Design review of a nanobody against a surface-adhesin protein E-like domain

The target is a surface-adhesin protein E-like domain-containing protein from a Candidatus Manganitrophaceae bacterium, and the sequence used may be one domain of it. The site spans several strands and their neighboring helices and loops. All structures and outcomes here are computational predictions, and none comes from an experiment.

Target sequence: MYTKIILGLFSLFLLMPAQGHANESNWLLFGEEKLFDHYYDENNFIRNEENVIGVWIKVVPKTQEAIDSLLESRRLRAFQMDGYKDYQFTVSAIEIDCTNKTRAMMESRDYGKLGRVLDKVGAVTRNPRPINPNDHPYAFYLKILCKKHPK

Starting nanobody, 122 residues: QVQLAESGGGLVQAGGSLRLSCAASGRTSSLFYMGWFRQAPGKERDFVAGIRLDVGNTYYADSVKGRFTITRDNYKNTLYLQMDSLKPEDTAVYYCKGEDEFDVFAETYDVWGQGTLVTVSS

The predicted pose of the binder on its target:
């Protein structure tokens, strides 16, 4: 009992985000919104025995207004803006517990032109949160991604 | 859940100094960012200074650069704002903010303190 519980907790997420780029990415569009398109990386998608998925998600703004809103949030906090004139999209490593309906973001990276990383934020600890029906975009991620199967 | 408690506000003469403290308790390891904001009477809450907890970088509003210094005591989970060369226009309620959501596409989980009043007299 104790050993199986420890192994289950140990295997929950440790292999996916750390190895999320072990294979070349293949970005599949799975969500279209007015301001953003959402892709997941099918080549680095996993599901553990407890029905928790690990996935990389790319969010691409479709309008300058969407980009300007994202950059204004940075500016209002006086965050550095180096390279952000070339901002293109954000890629995040995400856990979704498909059974308990929780989500945790493990890492986020802002990309500019030519694959340049403009900023990187990583979670110090795993911090799962409930996915309520109004938790955009996670309610929609839960509905779609929890039906996907790893390759 | 995180709880924030500010202290150190009060009345001070122009040109003087104050140090504000913000003690964080609860699930503080989930915090990504902490900062100070202020609200003068009849105005919106404005950014003053902030620190990213993942990398330690600090950020300041132009109006306070060179006069205010933000620091954090990692052992005490306490955020400080050293305010020097105070001006009457610095009079405001000062709020400590904590953020534990870094997904810019999701709703932010902001935590605010109750505020501490700073009054700078001429």

The site combines nonpolar surfaces, around target Phe36, Phe79, Met105 and Val121, with the charges of target Arg77, Arg103, Asp119 and Arg129. The binder meets it with all three CDR loops and framework residue Phe47. Each trial makes one replacement in the parent sequence, meaning the best design up to that point.

If Arg52→Ser is introduced into CDR2, binding is predicted to stay about the same. The arginine forms a salt bridge with target Asp119, hydrogen-bonds to the Lys120 backbone and rests against Phe79, but it also lies near the like charge of target Arg74. Serine contacts only target Ala78 and Phe79. Elsewhere, binder Phe47 gains target Leu76, while binder Tyr33 and Val104 lose target Phe79 and Leu70. Relief from repulsion may offset the lost bonds. The parent sequence keeps Arg52.

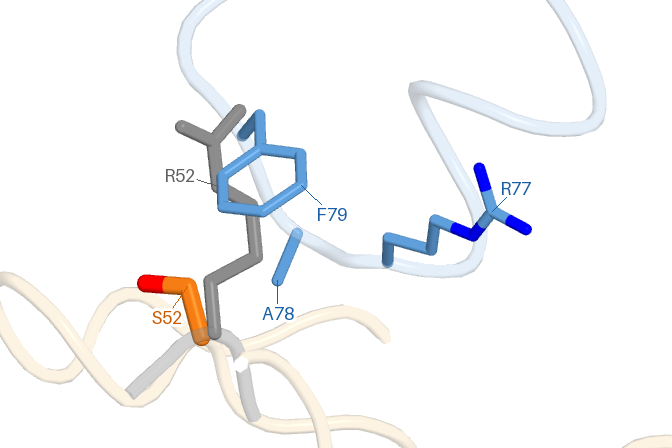
Arg52→Ser near target Arg77, Ala78 and Phe79, with the old binder laid onto the new pose, the old side chain gray, the new one orange and target residues blue. In every panel, a dashed line is a polar contact in that particular model; the description keeps to bonds found in a majority of the models.

Tyr59→Met, in CDR2, seems to enhance predicted affinity. Both side chains lie against Ala78 and Phe79 in a target loop, and the only new contact is a backbone hydrogen bond from binder Ser29 to target Thr125. Flexible methionine may fit this parent a little more easily, but the local contacts do not explain the gain. Met59 is carried forward.

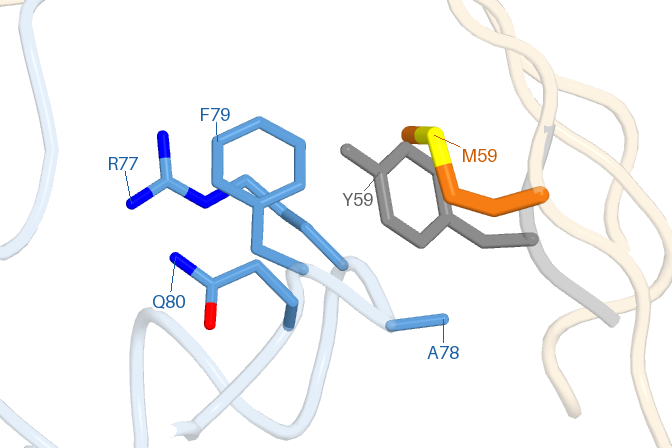
Tyr59→Met beside target Arg77, Ala78, Phe79 and Gln80.

In comparison to the parent sequence, the binder carrying Phe105→Asp in CDR3 shows a large loss of predicted affinity. The phenylalanine sits among target Phe36, Val59, Leu70 and Thr90, whereas the aspartate variant cannot be placed reliably on the target. A plausible cause is the cost of stripping water from a carboxylate in so nonpolar a patch. The replacement is dropped.

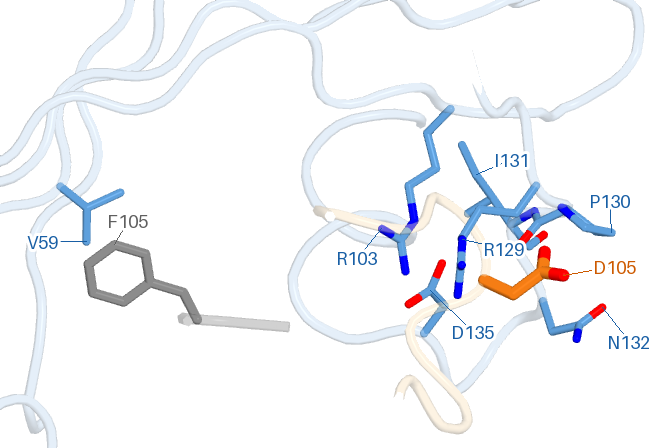
Phe105→Asp, with the variant laid onto the earlier design's pose and target residues including Val59, Arg103 and Arg129 drawn.

In this model, Tyr109→Trp in CDR3 appears to leave the binder no better or worse at binding the target. Either ring lies against target Arg129. Aromatic faces generally pair well with arginine, and the larger ring finds no additional partner, so tyrosine probably suffices. Tyr109 stays.

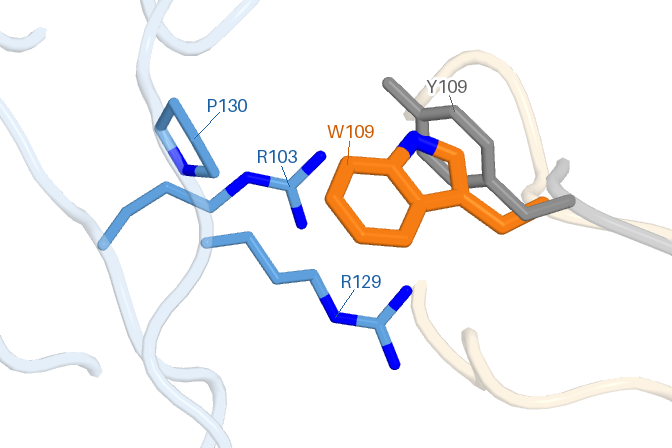
Tyr109→Trp near target Arg103, Arg129 and Pro130.

Arg52→Tyr likely disfavors complex formation, and by a large predicted margin. The arginine's contacts with target Phe79, Asp119 and Lys120 give way to a complex with no dependable geometry. Since serine gives up the same polar bonds at no evident cost, the trouble may be fitting a bulky, rigid ring here. Arg52 is retained.

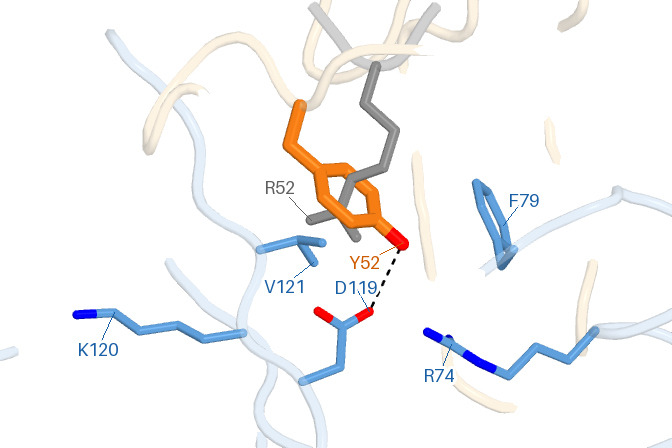
Arg52→Tyr among target Arg74, Phe79, Asp119, Lys120 and Val121.

If Phe105→Thr is introduced into the binder, binding is expected to improve. Threonine keeps target Phe36 and Val59, adds His38 and gives up Leu70 and Thr90. Binder Val104 takes over the contact with target Thr90, and binder Tyr109 gains a hydrogen bond to target Asp135. Binder Arg52 is no longer close to target Arg74, and binder Ala106 leaves target Tyr138. Unlike aspartate, threonine is neutral and has a methyl group, which may suit the patch while letting CDR3 settle differently. Thr105 joins Met59 in the parent sequence.

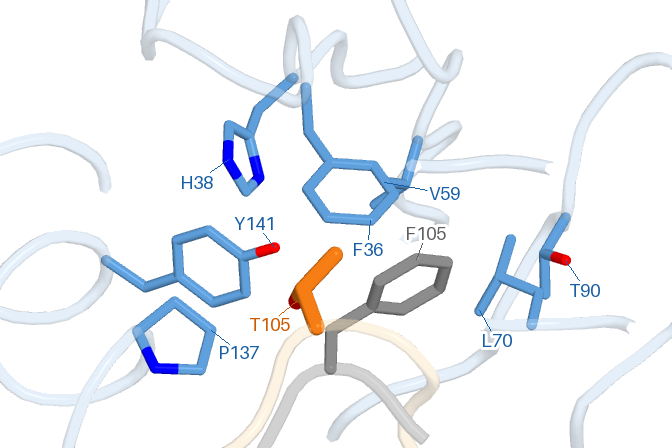
Phe105→Thr among target residues including Phe36, His38, Val59, Leu70 and Thr90.

Ser29→Asp, in CDR1, seems to leave predicted affinity intact. In this parent the serine only grazes target Thr125 and Asn127. Aspartate rests against Thr125 and makes a backbone hydrogen bond to it, but its charge finds no salt-bridge partner, which may be why little changes. Ser29 stays.

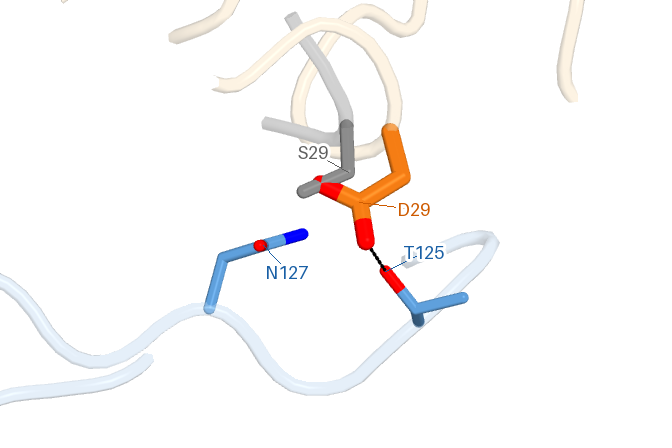
Ser29→Asp beside target Thr125 and Asn127.

Compared with the parent sequence, the binder carrying Glu99→Trp in CDR3 shows a steep loss of computed affinity. The glutamate forms a salt bridge with Arg77 on a target helix, and with tryptophan no trustworthy pose emerges. The lost charge pair, the added bulk or both could be responsible. Glu99 is kept.

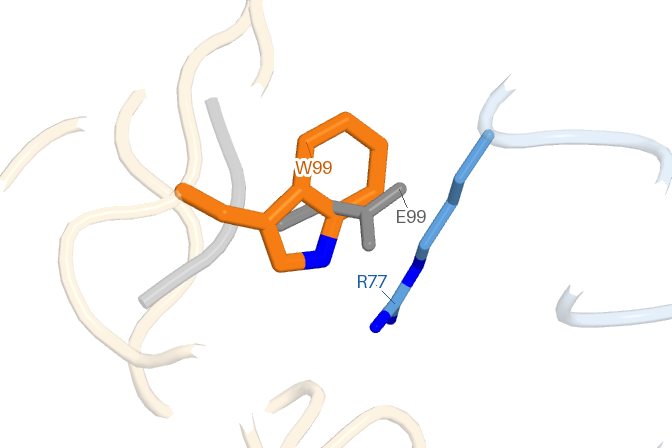
Glu99→Trp beside target Arg77.

In this model, Phe32→Trp in CDR1 appears to leave the binder better at binding the target. Both rings contact target Phe79 and Val121, and the broader indole may cover this nonpolar surface more fully. The gain comes even though binder Tyr109 loses its hydrogen bond to target Asp135. Trp32 is carried forward with Met59 and Thr105.

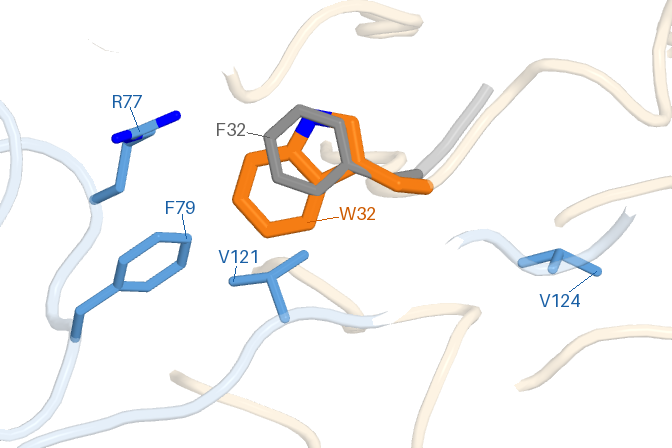
Phe32→Trp near target Arg77, Phe79, Val121 and Val124.

Ser29→Asp, now tried alongside Trp32, likely leaves modelled complex formation unaffected. Serine and aspartate make the same backbone hydrogen bond to target Thr125. Such a bond needs no particular side chain, which fits both trials at this position. The parent sequence is unchanged.

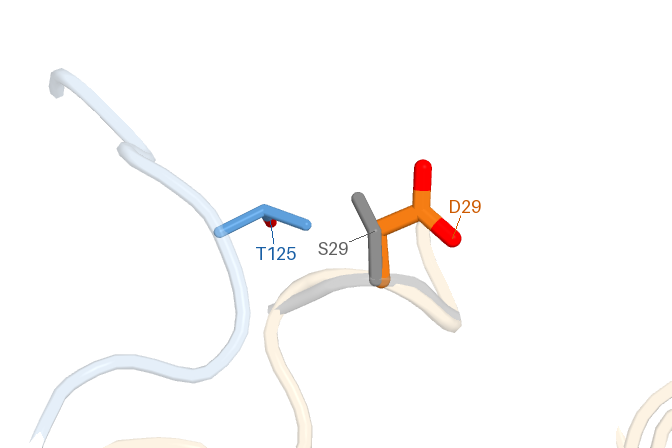
Ser29→Asp beside target Thr125.

If Asp54→Val is introduced into CDR2, binding is predicted to weaken sharply. In the parent sequence, the aspartate hydrogen-bonds to the backbone of target Gly122. Valine's side chain cannot do so and holds no consistent contact, and the binder shifts. Binder Trp32, Tyr33 and Phe47 lose target Val121, Phe79 and Arg77, respectively. Binder Trp32 and Arg52 now meet target Arg77, and Tyr33 bonds to the target's Leu76 backbone. This suggests that Asp54 helps hold the binder in register, and it is retained.

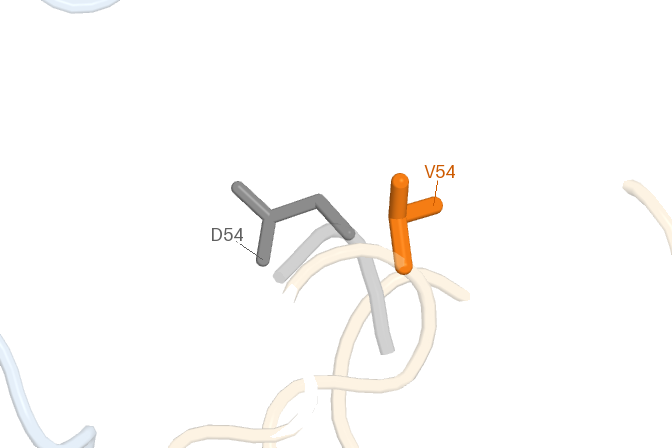
Asp54→Val, with the old binder laid onto the new pose and no target residue near enough to draw.

Met59→Tyr, which restores the starting residue, seems to leave predicted affinity intact. Both residues again lie against target Ala78 and Phe79. Methionine's earlier advantage does not reappear with Trp32 and Thr105 present, so it may depend on the surrounding sequence, although the contacts do not show how. Met59 stays.

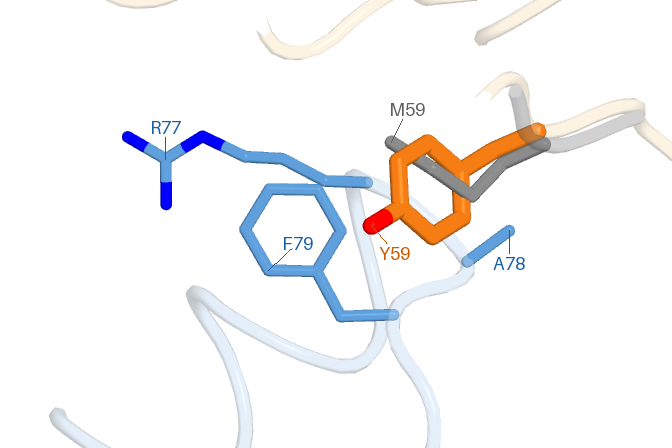
Met59→Tyr beside target Arg77, Ala78 and Phe79.

In comparison to the parent sequence, the binder carrying Asp54→His shows a large loss of predicted affinity. Histidine touches target Val124 but lacks the hydrogen bond to Gly122. The binder shifts, gaining and losing the same contacts elsewhere as it does with valine. That two such different side chains act alike points to the missing aspartate as the likely cause. Asp54 is kept.

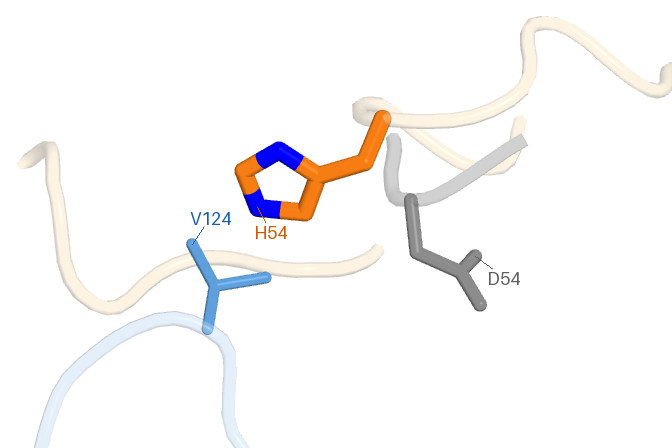
Asp54→His near target Val124, with the old binder laid onto the new pose.

In this model, Asp100→Gly in CDR3 appears to leave the binder worse at binding the target. The aspartate holds target Arg129 through both a salt bridge and a backbone hydrogen bond, while glycine makes no lasting contact. Besides removing the charge, glycine may loosen the loop enough to release the backbone bond. The replacement is dropped.

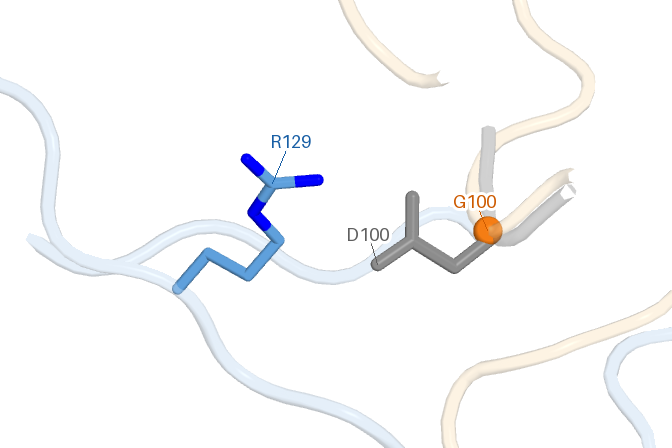
Asp100→Gly beside target Arg129.

Leu53→Gly, in CDR2, likely disfavors complex formation in the prediction. Either residue only brushes target Val124, so direct contacts do not explain the loss. Elsewhere, binder Ser30 gains a hydrogen bond to target Asn127, binder Trp32 meets target Arg77, and binder Arg52 again approaches the like charge of target Arg74. Leucine may help maintain the shape of CDR2, and it stays.

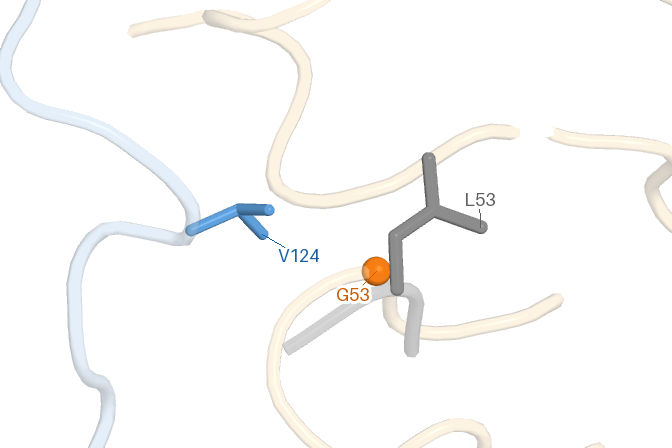
Leu53→Gly near target Val124.

The best design overall carries Phe32→Trp, Tyr59→Met and Phe105→Thr. It is predicted to bind far better than the starting nanobody, and its interface is modelled with confidence.

Final sequence: QVQLAESGGGLVQAGGSLRLSCAASGRTSSLWYMGWFRQAPGKERDFVAGIRLDVGNTMYADSVKGRFTITRDNYKNTLYLQMDSLKPEDTAVYYCKGEDEFDVTAETYDVWGQGTLVTVSS

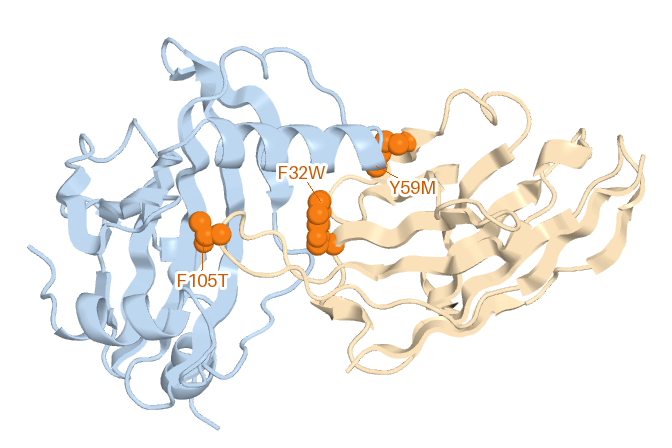
The whole final complex, with the target pale blue, the binder pale orange and the side chains that differ from the start as orange spheres.

The predictions favor a binder whose acidic CDR3 meets the target's arginines, with Glu99 on target Arg77 and Asp100 on target Arg129. They also favor Asp54 in CDR2, bonded to the backbone of target Gly122. Binder Glu101 pairs with target Arg103, and binder Phe102, Asp103 and Val104 cover target residues including Met105, Val121, Tyr138 and Leu70, though no trial tests these positions.

On the nonpolar surfaces, the predicted preference is for a broad aromatic at binder position 32, against target Phe79 and Val121, and a small, neutral threonine at 105, against target Phe36, His38 and Val59. Methionine or tyrosine serves at 59 in the final background, while Asp29, Ser52 and Trp109 are each tolerated in the binder where tried. The predictions argue against aspartate at 105, tyrosine at 52, glycine at 53, and giving up the acidic side chains at 54, 99 or 100.